Designing a minibinder for an archaeal DUF1947 domain-containing protein

The surface this binder covers on the target, a DUF1947 domain-containing protein from Archaea, is made of helices, loops and short stretches of strand, mixing hydrophobic and charged side chains. The binder has 84 residues and meets it mainly through helices 2 and 4. All structures and outcomes here are computed predictions, unconfirmed by experiment.

Target sequence: MARAGRELKLKGRHRLKEKEARRILEGLKENFGIELEEESLDIARLGEVEVILSRKEPLLFRRPGEVWVPTLYLLLKHPEAKRRVTVDMGGVKAVSGGANVMAPGVVDCYREVKEGDIVWVADERHGRPLAVGVALMDSEKMVRERRGVAVKSLHHVGDRIWEIGAETS

Starting binder: IEEELEELGKDNPLKLPQVYLHFYVSFMMEIKRLEKAEQTEENKKRLKEAKEDAAFFWKKFKEAAAKIEPEDAAKFYRLARRVQ

Here is the predicted structure of the unmutated complex.
């Protein structure tokens, strides 16, 4: 069975302007405590999505007009990043498959998370990034609440953004 | 963890090897970081554990990759080689 219509490729890749790159780096440090070591960043499009890359790795993505979202590749390099939401082992399967994080599955949340923040999701046992998404609850509610969606998934293992880093032939 | 992840493969056969590969890559990157870090007793312990975890997920990845189309498996093996 062909997958022709939705196998997107990066287009229009070019060097990100210095002023915009600086703004992005400042945002990463402020929001996630991440300091990039990459010397230069490129920007490209994957369909309607803008992607920031260093060499073969996508580091950030967004839809036009929205905030920049870190990829799992960036978070793999920064296990100390802020805004971590930790899920129990029961939630690992669903979240790895692209499901939203349900509140009963949350075992811990970075103390300064607010509703609307971009957060990353890690498993309880290994501490490895499984997904990135939008917090729908603040940190206190996320751990206390036993119902509802805690994090709306935006990016997970095996999605189109993840595949950019895997497909480098 | 194994039982939980195996359920992913029922709906999308490529998802399971992707997830095992992702965990494997994660621990390989951890190993590289720890090998460059100061070799405290804590870091030596963490390095040993990361190597054990990497080996586990590598085994699981190979088992899952054997069940999918060779062309798809080859793409995943190429990604794995980048961290080896």

Each mutant is compared with the baseline, the best design so far. Edits are always in the binder.

Problem. What does Ser26Asp, in helix 2, do to predicted binding?

Solution. The mutant is predicted to bind far worse. Ser26 touches and hydrogen-bonds to target Arg128. Aspartate might seem a natural partner for arginine, yet the model cannot place this mutant reliably, perhaps because the larger side chain does not fit.

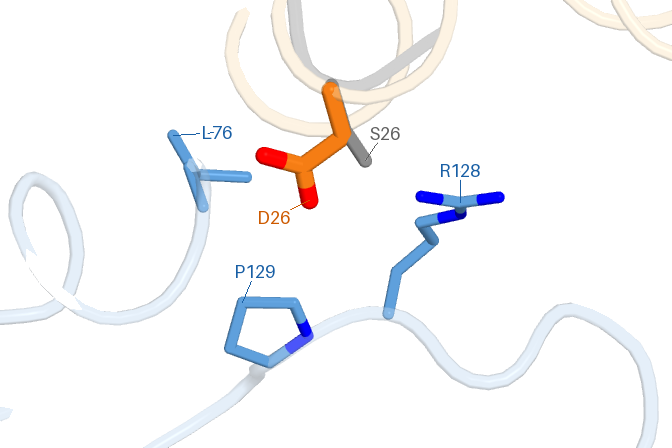
Ser26Asp overlaid on the baseline pose near target Leu76, Arg128 and Pro129, with the old side chain gray, the new one orange and target residues blue. These views use one predicted model apiece and draw its polar contacts as dashes; some don't hold up in repeat predictions, and the text doesn't count them.

Problem. How does Glu4Lys, in helix 1, fare?

Solution. Predicted binding is essentially unchanged. Both side chains only graze target Met89, Gly90 and Lys93, which probably explains why reversing the charge matters so little.

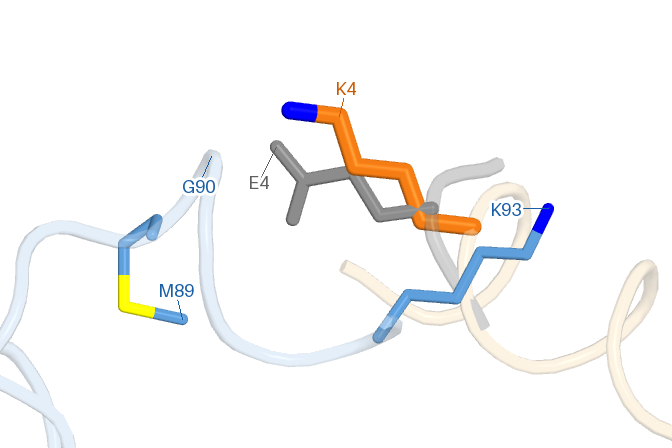
Glu4Lys beside target Met89, Gly90 and Lys93.

Problem. What happens with Ser26Ile?

Solution. It is predicted to bind far worse, with no dependable pose. Isoleucine cannot repeat serine's hydrogen bond to target Arg128. Since an acidic and a hydrophobic replacement both do badly, limited room is a plausible shared cause.

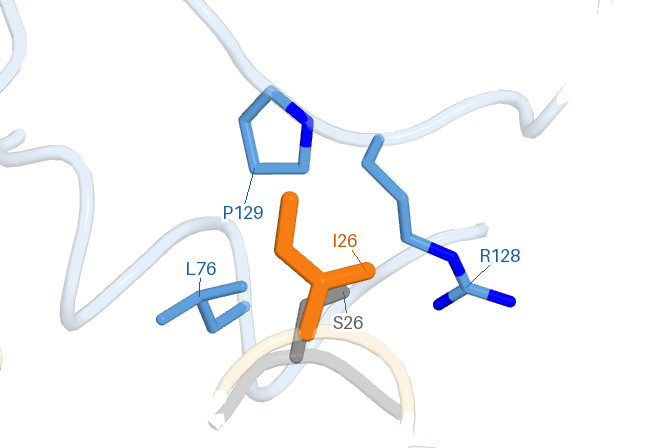
Ser26Ile overlaid on the baseline pose near target Leu76, Arg128 and Pro129.

Problem. What is the effect of Arg82Lys, in helix 4?

Solution. The mutant is predicted to bind about as well as the baseline. Arginine's hydrogen bond to the backbone of target Gly165 gives way to lysine resting against target Ser169. Another long, positive side chain apparently serves.

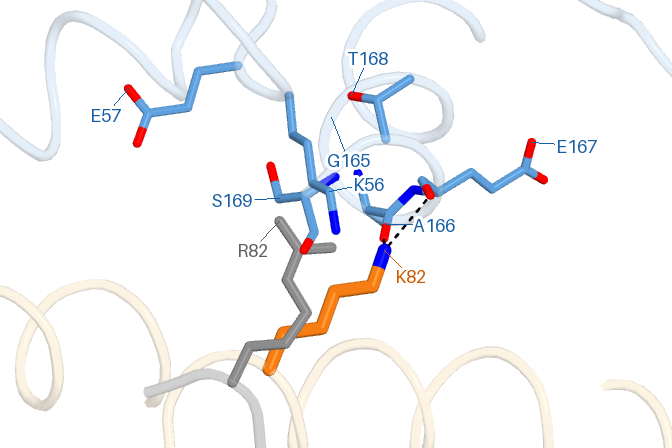
Arg82Lys with target residues including Lys56, Glu57, Gly165 and Ser169.

Problem. How do Glu7Ala in helix 1 and Leu21Glu in helix 2 fare together?

Solution. The pair is predicted to bind far worse. Position 7 largely loses contact with target Lys93, and position 21 with target Trp162. Binder His22 also loses its hydrogen bond to that tryptophan, and binder Lys75 its salt bridge to target Glu167. A charge replacing leucine beside an aromatic ring may be costly, but neither edit is isolated.

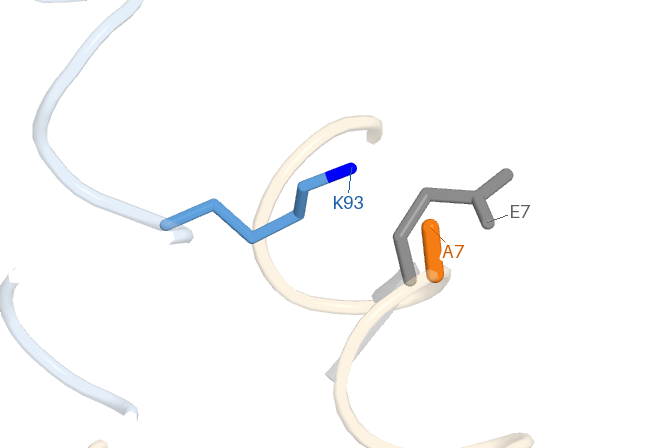
Glu7Ala beside target Lys93.

Problem. What follows from Gln18His, in helix 2?

Solution. This mutant is predicted to bind worse. Like glutamine, histidine lies against target Gly158 and Trp162 and hydrogen-bonds to target Glu163, so the contacts do not explain the decline.

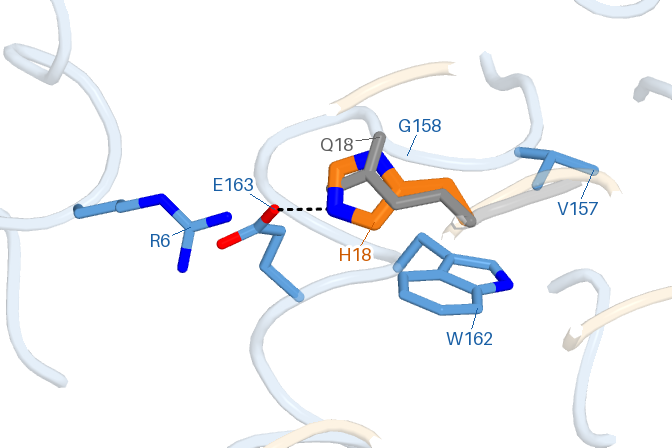
Gln18His among target Gly158, Trp162 and Glu163.

Problem. What if Ser26Asp is combined with Arg33Glu, also in helix 2?

Solution. The combination is predicted to bind far worse. Arg33 hydrogen-bonds to the backbone of target Leu76 and touches target Pro79, but sits near the similarly charged target Arg128. Glutamate could ease that repulsion, yet no reliable pose emerges. Ser26Asp does this alone, so Arg33Glu cannot be judged.

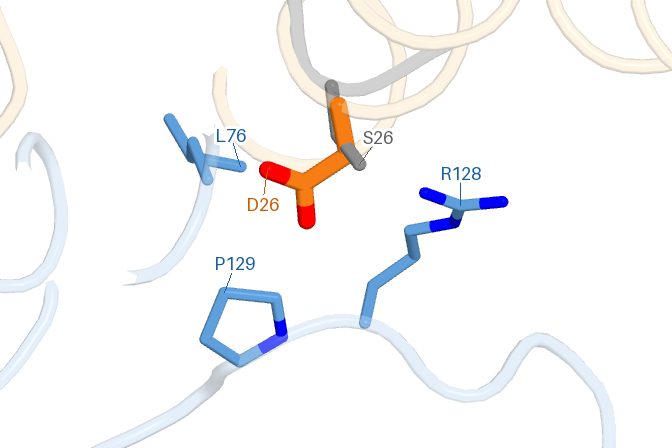
Ser26Asp overlaid on the baseline pose near target Leu76, Arg128 and Pro129.

Problem. How does His22Phe, in helix 2, compare?

Solution. It is predicted to bind far worse, and its placement is uncertain. His22 nestles among target Leu72, Leu76, Val157 and Trp162, hydrogen-bonding to that tryptophan and the backbone of target Pro129. Phenylalanine keeps a ring but can make neither bond, suggesting that this hydrophobic pocket also needs polar atoms.

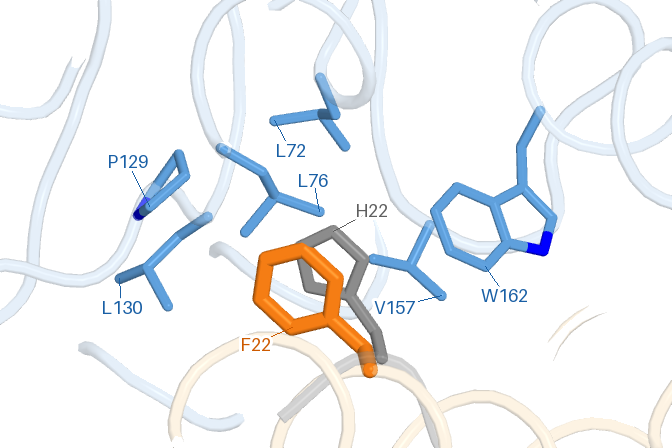
His22Phe among target Leu72, Leu76, Pro129, Val157 and Trp162.

Problem. What does Val19Ala, in helix 2, do?

Solution. The mutant is predicted to bind worse. Valine presses against target Val157, which alanine hardly reaches. Hydrogen bonds from binder Lys15 to the Val157 backbone and from binder His22 to target Trp162 also disappear, so valine may steady its neighbours.

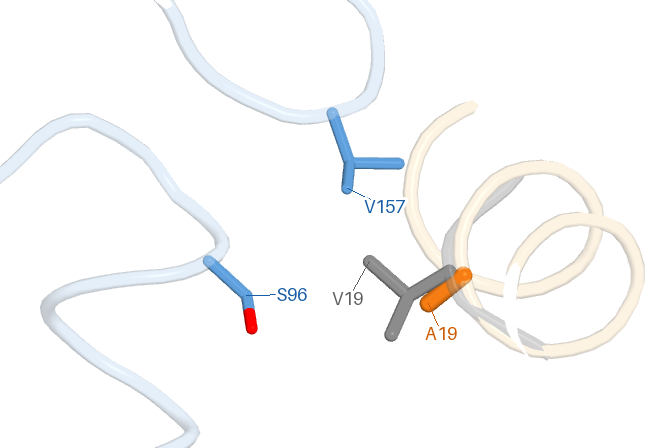
Val19Ala beside target Ser96 and Val157.

Problem. What comes of Phe76Tyr, in helix 4?

Solution. It is predicted to bind far better and becomes the baseline. Phenylalanine has no lasting target contact, whereas tyrosine lies against target Trp162, Glu163 and Ala166 and hydrogen-bonds to Glu163. The added hydroxyl probably anchors the ring. Binder Lys75 also gains a salt bridge to that glutamate, although binder Lys15 loses its hydrogen bond to target His156.

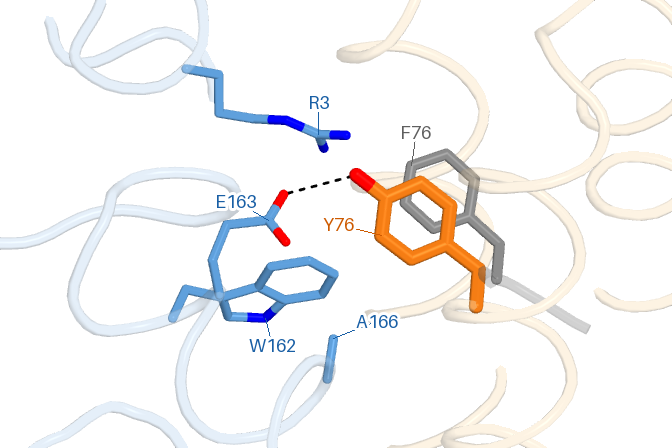
Phe76Tyr with target Arg3, Trp162, Glu163 and Ala166.

Problem. With Tyr76 in the binder, how does His22Thr fare?

Solution. The mutant is predicted to bind far worse, with no trustworthy pose. Threonine is polar but probably too short to fill histidine's pocket or reach target Pro129 and Trp162. Together with the phenylalanine result, this suggests that shape and hydrogen bonding both matter.

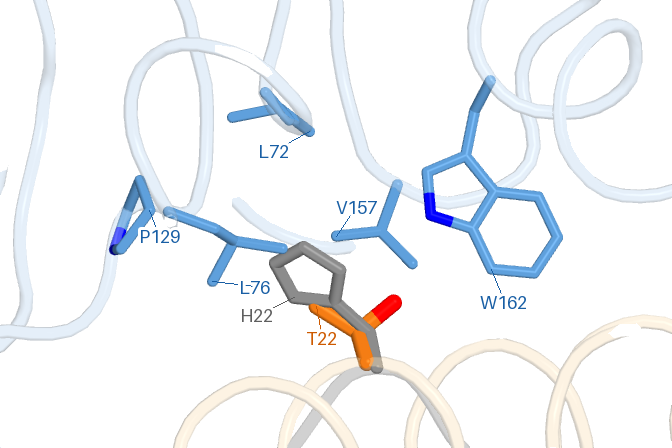
His22Thr overlaid on the baseline pose among target Leu72, Leu76, Pro129, Val157 and Trp162.

Problem. What if His22Thr is paired with Glu2Asp, in the binder's opening loop?

Solution. This pair is also predicted to bind far worse. Asp2 hydrogen-bonds to target His126, where glutamate had no stable contact, but Thr22 merely brushes the pocket that histidine filled. His22Thr alone is enough to account for the loss.

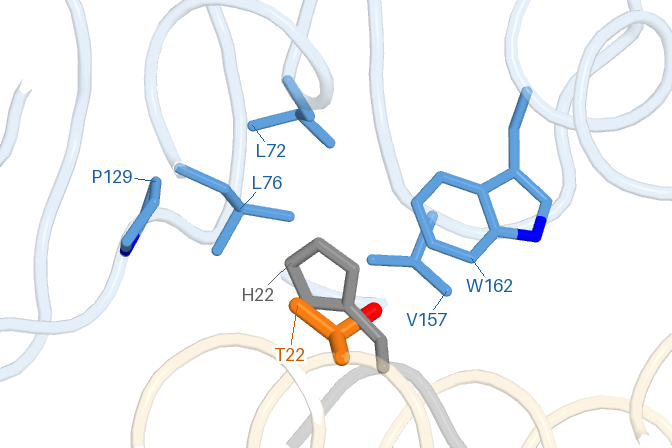
His22Thr among target Leu72, Leu76, Pro129, Val157 and Trp162.

Problem. How do Tyr76Phe and Leu79Ile, both in helix 4, fare?

Solution. Together they are predicted to bind far worse. Phe76 gives up tyrosine's contacts, and Ile79 keeps target Ala166 but loses target Trp162. Binder Gln18 also loses its hydrogen bond to target Glu163. Undoing the tyrosine gain could explain the drop, leaving isoleucine's share unknown.

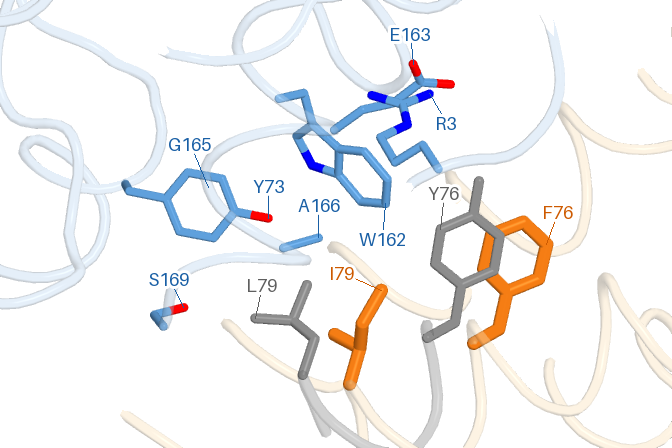
Tyr76Phe and Leu79Ile near target Trp162, Glu163 and Ala166.

Problem. What is the effect of Lys75Val, in helix 4?

Solution. Predicted binding stays about level, and the edit is not kept. Valine forfeits salt bridges to target Glu163 and Glu167, but still touches target Ala166 and Glu167 and replaces a like-charge encounter with target Arg3 by packing. These effects may cancel.

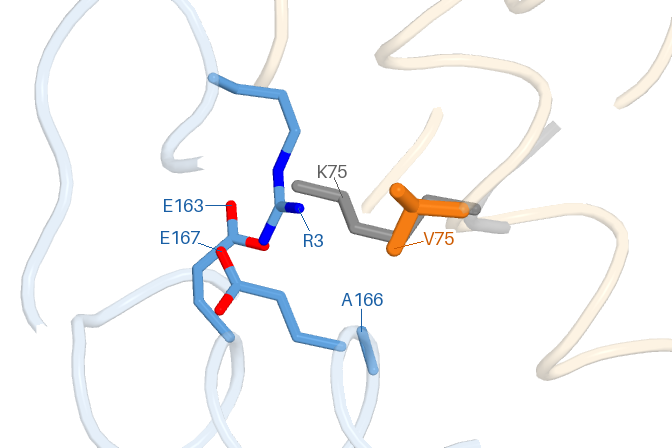
Lys75Val with target Arg3, Glu163, Ala166 and Glu167.

Problem. What happens with Arg82Leu?

Solution. It is predicted to bind worse. In this baseline, arginine touches target Lys56 and Ser169 and hydrogen-bonds to Ser169 and the target's Gly165 backbone. Leucine retains only the Ser169 packing. Since lysine was tolerated earlier, length and positive charge may matter more than any single bond.

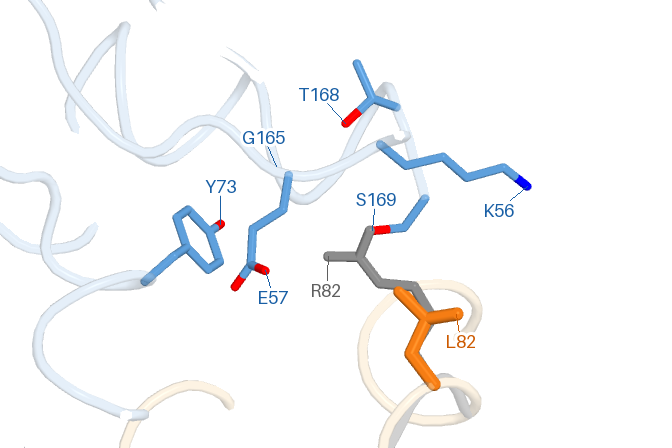
Arg82Leu near target Lys56, Glu57, Gly165 and Ser169.

Problem. How do Val25Met and Met29Phe, both in helix 2, fare?

Solution. The pair is predicted to bind better, and both edits join the baseline. Met25 settles against target Leu76, which valine scarcely reached, while Phe29 keeps methionine's contacts with target Leu76 and Lys77. Fuller hydrophobic coverage may outweigh the loss of binder Ser26's hydrogen bond and binder Glu30's salt bridge to target Arg128. Neither edit can be credited alone.

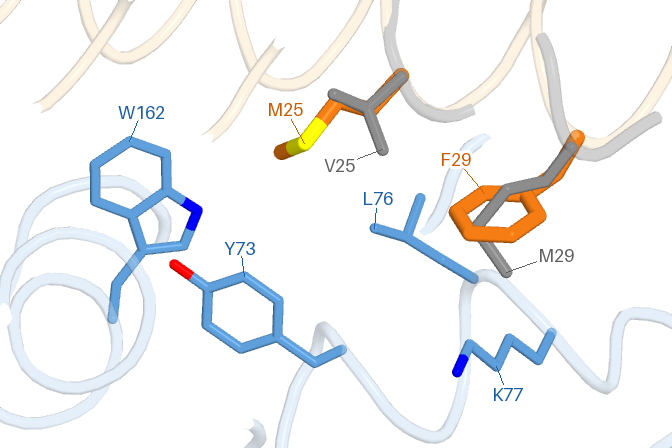
Val25Met and Met29Phe with target Tyr73, Leu76, Lys77 and Trp162.

Problem. What follows from Arg33Trp in helix 2 and Arg78Leu in helix 4?

Solution. This mutant is predicted to bind worse. Trp33 loses arginine's contacts with target Leu76 and Pro79, while Leu78 still touches target Ser169 but cannot hydrogen-bond to its backbone. Binder Ser26 and Glu30 regain their bonds to target Arg128, apparently without compensating. Either edit could be responsible.

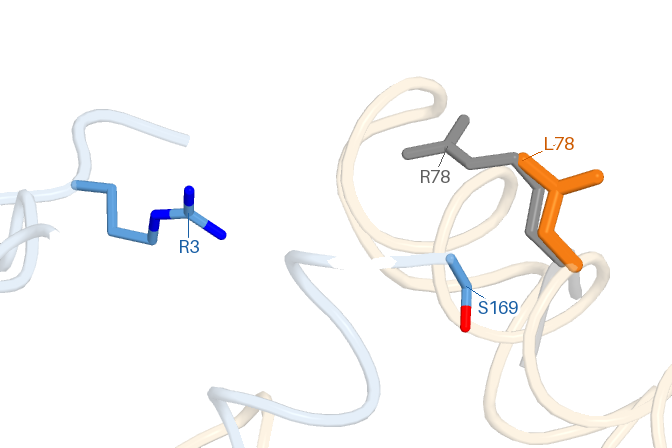
Arg78Leu beside target Arg3 and Ser169.

The best design carries Val25Met, Met29Phe and Phe76Tyr. It is predicted to bind far better than the starting binder, with a confidently modelled interface.

Final binder: IEEELEELGKDNPLKLPQVYLHFYMSFMFEIKRLEKAEQTEENKKRLKEAKEDAAFFWKKFKEAAAKIEPEDAAKYYRLARRVQ

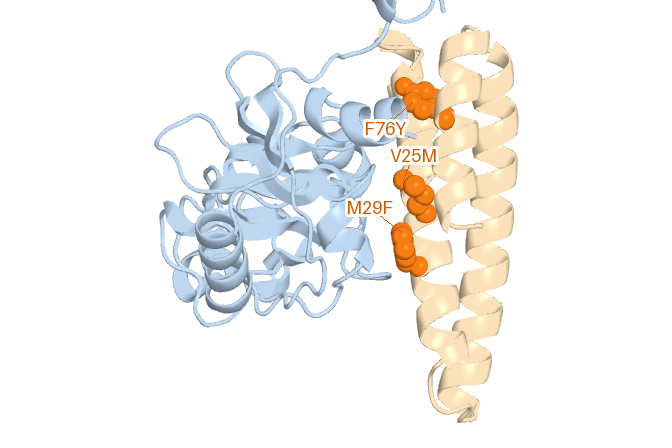
The final complex, with the target pale blue, the binder pale orange and side chains that differ from the start as orange spheres.

For this target, the predictions favor a core of binder His22 in the pocket beside target Trp162, supported by Val19 against target Val157, and Gln18 and Tyr76 hydrogen-bonding to target Glu163. They favor small serine at binder position 26, methionine and phenylalanine together at 25 and 29 over target Leu76, and a long, positive side chain at 82. Binder Leu21, Leu79, Arg33 and Arg78 are reasonable to keep, though they were changed only in pairs, while positions 4 and 75 appear more tolerant. The predictions argue against enlarging binder position 26, shrinking 19, replacing His22 with a ring lacking polar atoms or a short side chain, and removing the hydroxyl of Tyr76.